Nanobody design against a DUF1922 domain-containing protein

Target, from Methanomicrobiaceae: MYRVIRCPGCQTFTYVDPYQHWKLCHICGEVIDASRAPVYLEVLNHRDADDLICRLESFLNDVGREDLDEDEKSKLRSEYTRWVRSRMT

Starting nanobody (VHH): QVQLQESGGGLVQPGGSLRLSCAASGLTLGISDNGWFRQAPGKEREFVAMIKSSDGSTDYADSVKGRFTISRDNGKNTVYLQMDSLKPEDTAVYYCAAVFYYEDDYGDESSYNSWGQGTQVTVSS

Backbone model:
Amino acid sequence: MYRVIRCPGCQTFTYVDPYQHWKLCHICGEVIDASRAPVYLEVLNHRDADDLICRLESFLNDVGREDLDEDEKSKLRSEYTRWVRSRMT
Amino acid sequence: QVQLQESGGGLVQPGGSLRLSCAASGLTLGISDNGWFRQAPGKEREFVAMIKSSDGSTDYADSVKGRFTISRDNGKNTVYLQMDSLKPEDTAVYYCAAVFYYEDDYGDESSYNSWGQGTQVTVSS
């Protein structure tokens, strides 16, 4: 599972593959400890990670918000899981 | 589970206009792809319009192009279908649909995993 995370230095969305322990943030140069970063969402592949990040950034910019609330995050995770399962049957 | 609720249906004369609304609870529509479908009596449910969350791009069934406009207000968590120049053949129950992750076949109802109950639109003199 790929992990969507936020850079602790600049809050940009990024992702790490299952085996990464560290990631260099391309925006602010912070070295992100992937083992300690809070997981925003787990996704199957990098294409889903890219698409989700695009949707999140577009939405948050449009409404002038910095983040989803915890209820919104919980539902995002549930909906992604449900969608993945519907494709695999 | 996402709950979608359509409103704004009714009786209208040919050439008239209606605006349908689809309000969601439990999901932010701005991060899902949204569509409208319709079903006339005795017919299969058919695609009407879609809007993507990633870039706001839209597509329409040929039968409604130039007359119908889909839009989204992320601040109100609501998707709209503006229907202008209505014709008797537009008479149907209109359904709002949503899916978290876009598929290439957005005209296929099986691509959507959340549905409203429907709102009746009747175009008659």
């Amino acid at each position: 599972m790929y992990r969507v995370i936020r850079c602790p230095g600049c809050q940009t969305f990024t992702y790490v593959d299952p085996y990464q322990h560290w990631k260099l943030c391309h925006i602010c140069g912070e070295v992100i400890d992937a083992s300690r970063a809070p997981v925003y969402l787990e996704v199957l592949n990098h294409r889903d990670a890219d698409d989700l990040i695009c949707r999140l950034e577009s939405f948050l910019n449009d409404v002038g918000r910095e983040d989803l609330d915890e209820d919104e995050k919980s539902k995002l995770r549930s909906e992604y899981t449900r969608w993945v399962r519907s494709r695999m049957t | 589970q996402v709950q979608l609720q359509e409103s704004g249906g009714g009786l209208v004369q040919p050439g008239g206009s209606l605006r349908l609304s689809c309000a969601a609870s439990g999901l932010t529509l701005g991060i899902s792809d949204n569509g409208w479908f319709r079903q006339a009596p005795g017919k299969e449910r058919e695609f009407v319009a879609m809007i993507k969350s990633s870039d706001g791009s839209t597509d329409y069934a040929d039968s409604v192009k130039g007359r119908f406009t889909i839009s989204r207000d992320n601040g109100k968590n609501t998707v709209y279908l503006q229907m202008d120049s209505l014709k008797p053949e537009d008479t149907a129950v209109y359904y709002c649909a949503a899916v978290f992750y876009y598929e290439d076949d957005y005209g296929d109802e099986s691509s959507y995993n959340s549905w409203g109950q429907g709102t009746q639109v009747t175009v008659s003199s």

The site is a largely helical surface that mixes hydrophobic residues (Leu52, Phe59, Leu76, Tyr80, Trp83) with charged ones (Arg55, Asp62, Glu79, Arg82). The starting nanobody meets it with all three CDR loops and framework residue Asn74. Numbering runs sequentially along each chain and follows no antibody scheme. All structures and outcomes here are computed, and none has been checked by experiment. Each variant is compared with its parent, the best design up to that point.

1. L27N, G30I and D33E all alter CDR1. Leu27 grazes the target's Lys75 and Glu79, Gly30 lies just within reach of its Phe59, and Asp33 forms a salt bridge with its Arg55. The modelled interface deteriorates, and the parent stays. The variant has no reliable pose, so the loss cannot be traced to a particular contact.

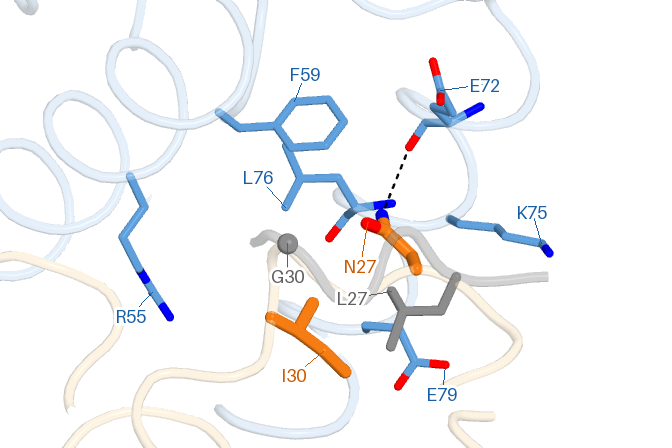
L27N and G30I near target Arg55, Phe59, Lys75 and Glu79, with old side chains in gray, new ones in orange and target residues in blue. Dashes in these pictures mark polar contacts in a single prediction; the text counts only contacts that most of the models share.

2. S54Y enlarges a CDR2 serine that only brushes the target's Asp51, Cys54, Arg55 and Ser58. Predicted binding is essentially unchanged, and the mutation is not kept. The tyrosine rests against Cys54 and Arg55, and the binder's Tyr101 also settles against Arg55. There seems to be room for a ring here, but little reward for it.

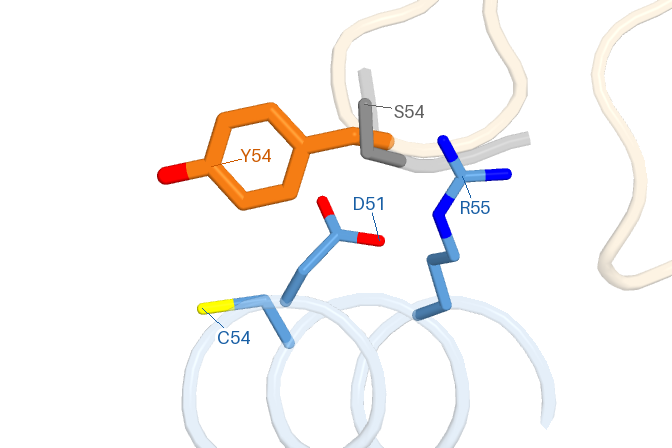
S54Y beside target Asp51, Cys54 and Arg55.

3. I31R replaces a CDR1 isoleucine lying against the target's Phe59 and Leu76. In CDR3, E103Y changes a glutamate resting on target Trp83, and S114D a serine hydrogen-bonded to target Arg82. The combination is predicted to destabilize the complex and is dropped. Its placement is uncertain. A charge between Phe59 and Leu76 is a plausible cost, though the other mutations may contribute.

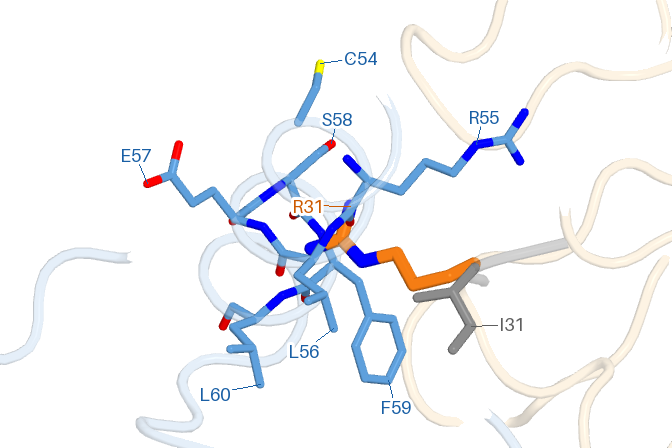
I31R, overlaid on the parent's pose, with target Arg55, Leu56, Phe59 and their neighbours.

4. S54Y, at the lightly engaged CDR2 serine, is paired with F100V in CDR3. Phe100 sits against the target's Leu52, Leu76, Glu79 and Tyr80, and its backbone hydrogen-bonds to Arg55. The result is a predicted loss, with no trustworthy pose, so the parent remains. Since S54Y alone is neutral, suspicion falls on valine, which is probably too short to cover this surface.

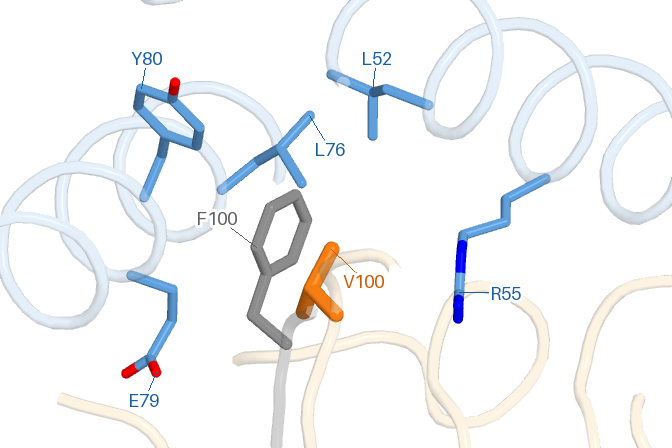
F100V among target Leu52, Arg55, Leu76, Glu79 and Tyr80.

5. G30S, I31E and N113T come together. Gly30 skims target Phe59, Ile31 contacts Phe59 and Leu76, and Asn113 in CDR3 leans on target Arg82, bonding to it through the backbone. The modelled interaction gets weaker, and the variant is set aside. No dependable pose emerges, but glutamate at 31 would pay heavily for losing water against hydrophobic residues.

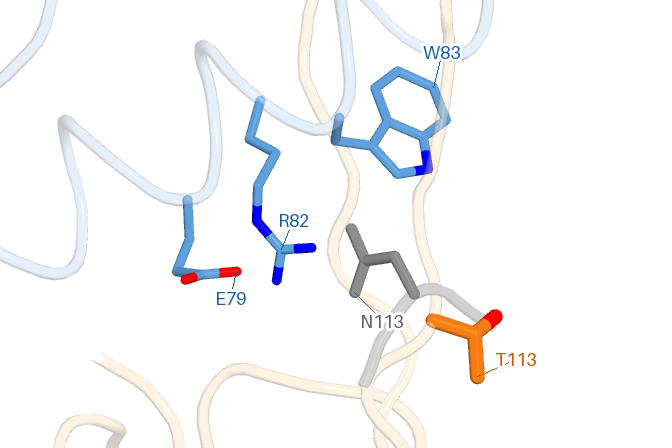
N113T, overlaid on the parent's pose, near target Glu79, Arg82 and Trp83.

6. S54F gives a phenyl ring to the CDR2 position that lightly touches target Asp51, Cys54, Arg55 and Ser58. The modelled interface holds level, and serine is retained. Phenylalanine lies against Cys54. With or without a hydroxyl, a ring here appears to add only peripheral contact.

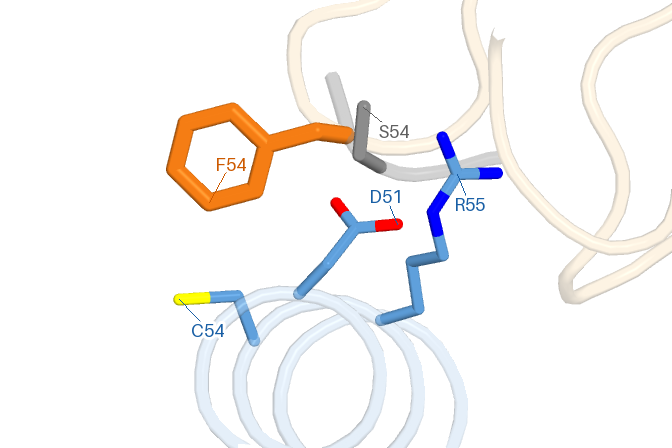
S54F beside target Asp51, Cys54 and Arg55.

7. E103Y alone replaces the CDR3 glutamate that rests on target Trp83. There is no appreciable predicted change, and the parent stands. The tyrosine merely grazes target Arg87. The glutamate's contact therefore seems dispensable, and the loss in variant 3 more likely involves I31R or S114D.

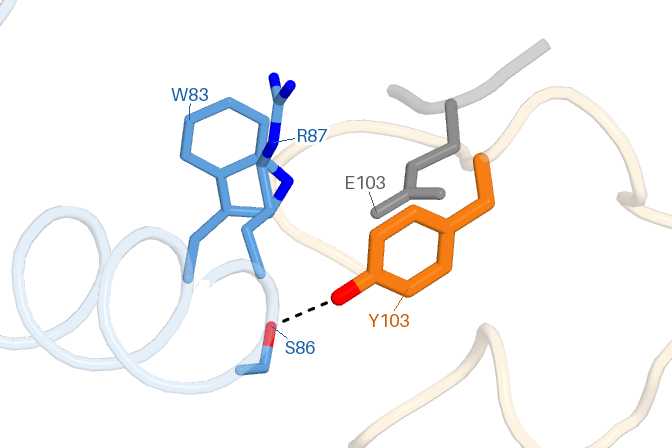
E103Y near target Trp83, Ser86 and Arg87.

8. D33E lengthens the CDR1 aspartate that pairs with target Arg55 by one methylene, keeping its charge. This is predicted to diminish binding and is not adopted. The model cannot place the variant with confidence. Charge alone is evidently not enough, perhaps because the longer, more flexible side chain positions its carboxylate poorly. This mutation could also account for the loss in variant 1.

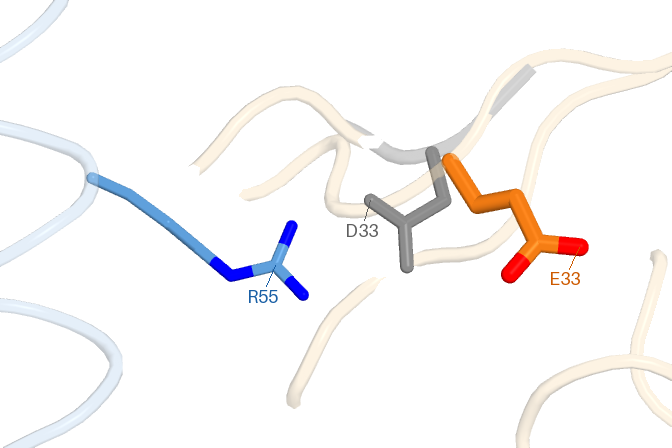
D33E, overlaid on the parent's pose, with target Arg55.

9. I31G removes the side chain that meets target Phe59 and Leu76, while N113Y puts a ring in place of the asparagine against target Arg82. A predicted loss follows, leaving the parent in place. The pose is unresolved. Glycine would give up hydrophobic contact and loosen CDR1, but its effect cannot be separated from the tyrosine's.

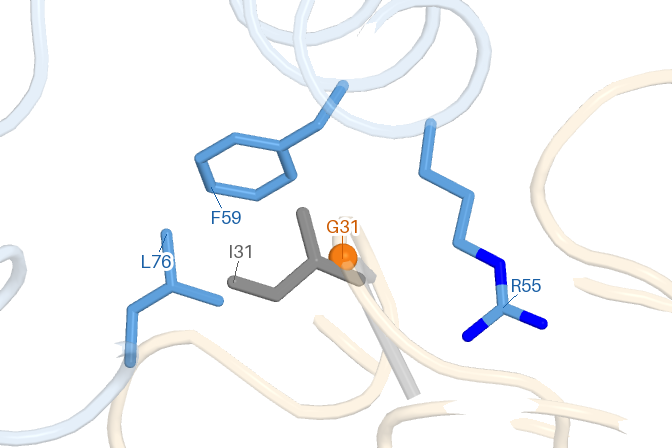
I31G with target Arg55, Phe59 and Leu76.

10. D33W and N113Q change two residues that engage target arginines: Asp33 pairs with Arg55, and Asn113 lies against Arg82. The modelled interface deteriorates, and neither mutation is kept. There is no credible pose to inspect. Losing the salt bridge may be costly in this parent, although glutamine could also be responsible.

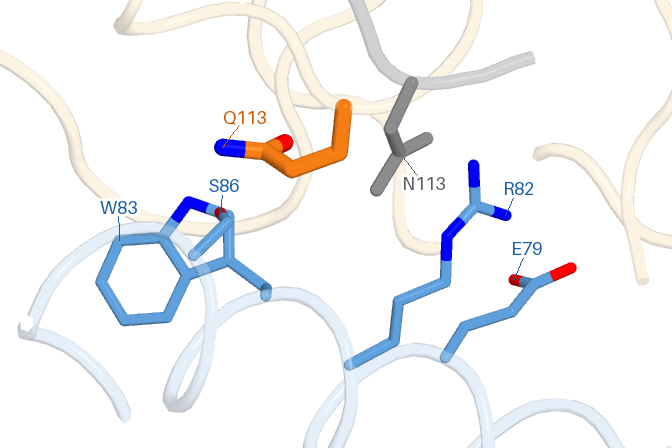
N113Q near target Glu79, Arg82, Trp83 and Ser86.

11. I31L moves the branch point of the CDR1 side chain that contacts target Phe59 and Leu76. The predicted gain is large, and this variant becomes the parent. Leucine keeps those partners, adds Arg55, Leu56 and Leu68, and forms a backbone hydrogen bond with Arg55. Nearby, the binder's Leu27 closes onto target Glu79 and Ser53 onto Arg55, while Tyr101 leaves Asp51. Size and hydrophobicity are unchanged, so shape is the likely reason: branching farther from the backbone seems to let leucine fit deeper.

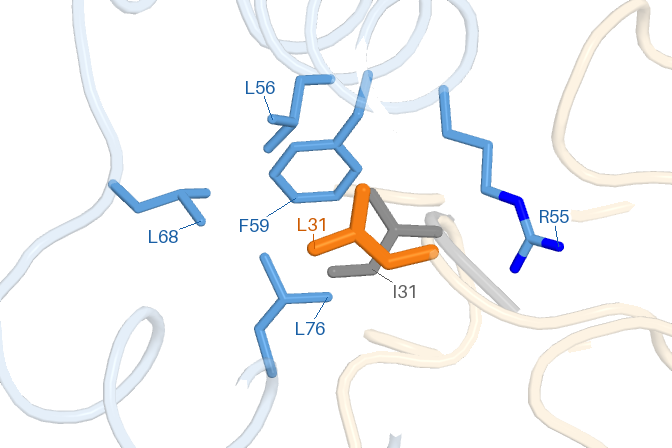
I31L among target Arg55, Leu56, Phe59, Leu68 and Leu76.

12. L27I and N113T introduce beta-branched residues. Leu27 now rests on target Glu79, and Asn113 makes a backbone hydrogen bond with target Arg82. The pair is predicted to stabilize the complex, and both are carried forward. Each position keeps its contact, and a salt bridge appears between the binder's Asp105 and target Arg87. A subtle shift in the loops may be responsible, but the local contacts do not explain the gain.

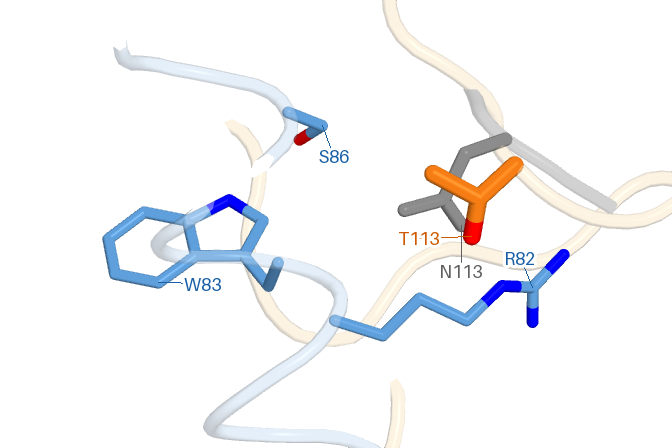
N113T near target Arg82, Trp83 and Ser86.

13. D33W is combined with E103D and G107Y in CDR3. In this parent Asp33 only skims target Arg55, and neither Glu103 nor Gly107 has a lasting partner. The modelled interaction gets weaker, so the variant is discarded. Trp33 hardly reaches Arg55, and Tyr107 finds no stable contact. Asp103 pairs with target Arg87, but Asp105 loses that bridge. Leu31 also leaves target Leu76, and Tyr101 loses its backbone bond to target Trp83. The new salt bridge looks like an exchange that cannot offset these losses.

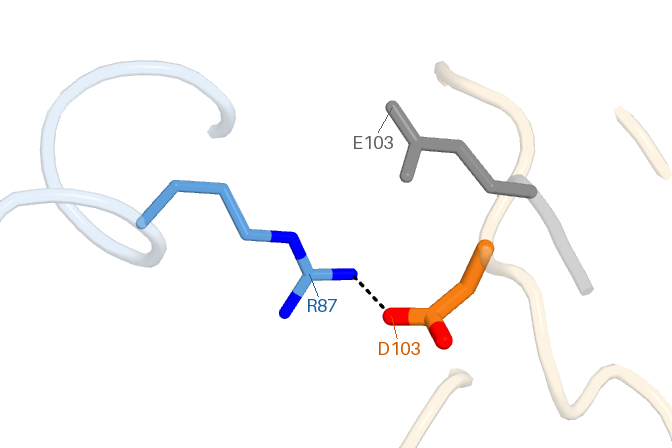
E103D with target Arg87.

14. L31E and Y101I alter two well-connected residues. Leu31 nestles among target Arg55, Leu56, Phe59, Leu68 and Leu76. Tyr101, in CDR3, here lies against target Asp51, Arg55 and Trp83, with a backbone bond to Trp83. The mutations are predicted to diminish binding sharply and are rejected. No convincing pose remains. Burying a carboxylate and removing an aromatic ring could each be costly.

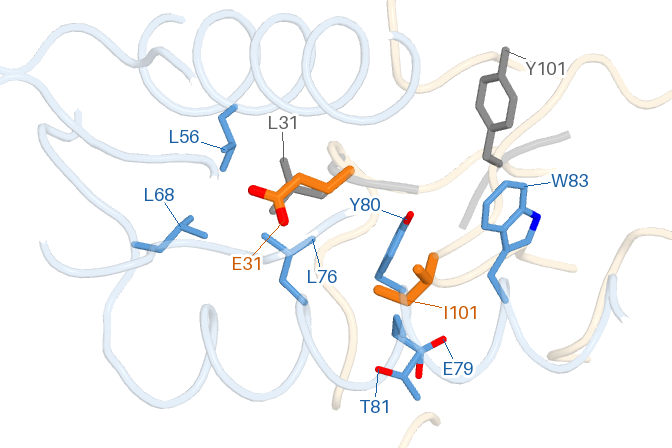
Y101I and L31E, overlaid on the parent's pose, with target Leu56, Leu68, Leu76, Tyr80 and Trp83.

15. G30S, Y101L and S114E replace the glycine skimming target Phe59, the tyrosine against Asp51, Arg55 and Trp83, and the serine bonded to Arg82. The outcome is a predicted loss, and the parent is retained. Ser30 meets Phe59, and Glu114 forms a salt bridge with Arg82. Leu101 contacts Asp48, Leu52, Tyr80 and Trp83 and bonds to Arg55 through its backbone. However, CDR1 rearranges: Ile27 moves from Glu79 to Phe59, Leu68 and Glu72, Thr28 leaves Phe59, and Leu31 leaves Leu68. That disturbance, or the missing ring at 101, may outweigh the additions.

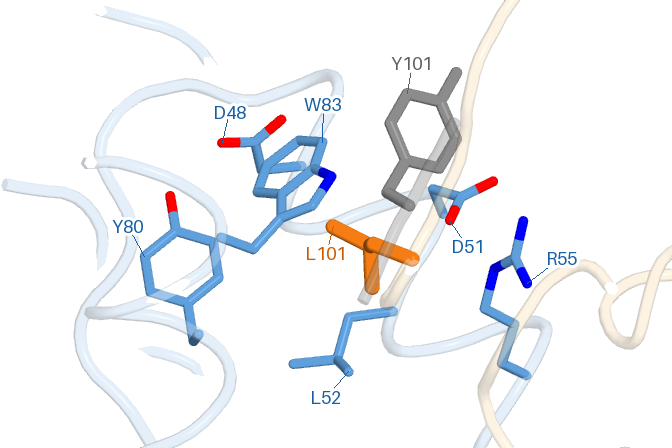
Y101L among target Asp48, Asp51, Leu52, Arg55, Tyr80 and Trp83.

16. L31I and T113N restore the starting residues at the position nestled among target Leu56, Phe59, Leu68 and Leu76 and the one bonded to target Arg82. The modelled interface deteriorates, so Leu31 and Thr113 stay. Ile31 keeps Arg55, Phe59 and Leu68 but misses Leu56 and Leu76. Asn113 preserves the backbone bond, and Glu103 takes over from Asp105 at target Arg87. The poorer packing at 31 agrees with variant 11, although both reversions may matter.

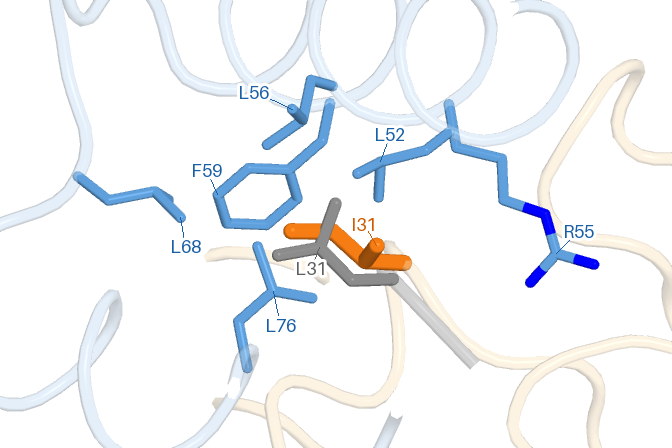
L31I among target Leu52, Arg55, Leu56, Phe59, Leu68 and Leu76.

17. D33W, S53P and F100M change one residue in each CDR, all near target Arg55. Asp33 grazes it, and Ser53 lies against it with a hydrogen bond. Phe100 bonds to it through the backbone while covering Leu76, Glu79, Tyr80 and Trp83. The set is predicted to boost binding and is carried forward. Trp33 and Pro53 both press against Arg55, and Met100 keeps the backbone bond while lying along Lys75, Leu76 and Glu79. Tyr101 gains contact with Glu79 and a hydrogen bond to the backbone of Leu76, and Ser54 gains a backbone bond to target Ser58. Ile27 leaves Glu79, Leu31 leaves Leu76, and the bridge from Asp105 to Arg87 disappears. Flexible methionine may make room for Tyr101 as the other residues enclose Arg55. No mutation earns individual credit, and variants 10 and 13 suggest that Trp33 depends on its context.

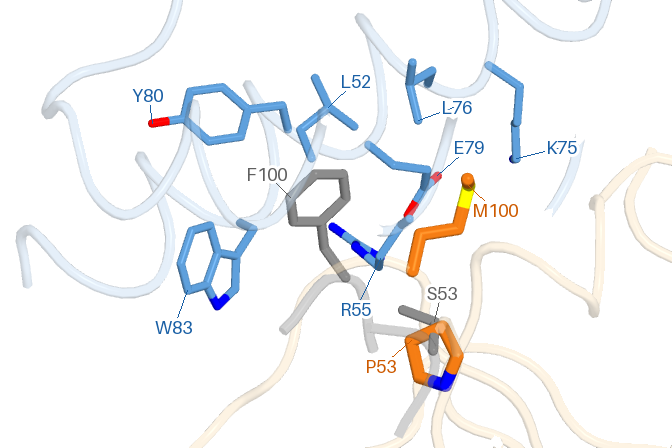
F100M and S53P with target Leu52, Arg55, Lys75, Leu76, Glu79, Tyr80 and Trp83.

Variant 17 is the best design overall, carrying L27I, I31L, D33W, S53P, F100M and N113T. Its interface is modelled with confidence, and its predicted gain over the start is large.

Final nanobody: QVQLQESGGGLVQPGGSLRLSCAASGITLGLSWNGWFRQAPGKEREFVAMIKPSDGSTDYADSVKGRFTISRDNGKNTVYLQMDSLKPEDTAVYYCAAVMYYEDDYGDESSYTSWGQGTQVTVSS

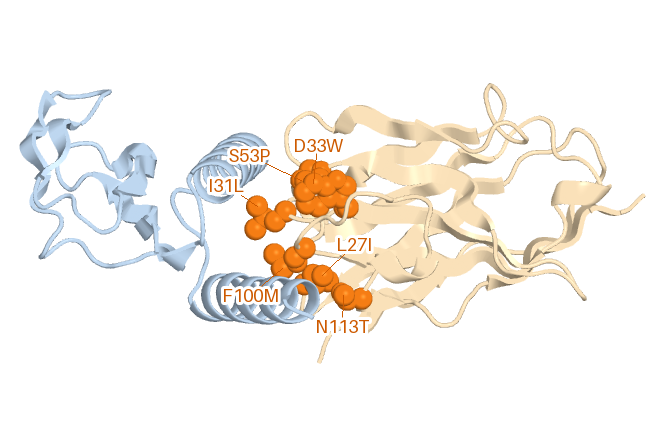
The final complex, with the target in pale blue, the binder in pale orange and side chains that differ from the start as orange spheres.

The predictions favor a binder that fills the target's hydrophobic patches and surrounds its Arg55. The clearest preference is for leucine at binder position 31, against target Leu56, Phe59 and Leu68, with the binder's Thr28 and Asn74 also covering Phe59 and Asn74 bonding to target Asp62. Arg55 is held by backbone hydrogen bonds from binder positions 31 and 100 and by packing from Trp33 and Pro53, which are supported only as a set with Met100. Position 100 suits a long or large hydrophobic side chain along target Leu76 and Glu79, and 101 is best left as tyrosine, reaching Tyr80 and Trp83.

The predictions argue against charge or glycine at 31, valine at 100 and aliphatic replacements at 101, though all were tried alongside other mutations. Glutamate at 33 is unfavorable even alone. Rings at 54 or 103 offer no predicted advantage, and salt bridges to target Arg82 or Arg87 do not appear worth pursuing at the expense of the central packing.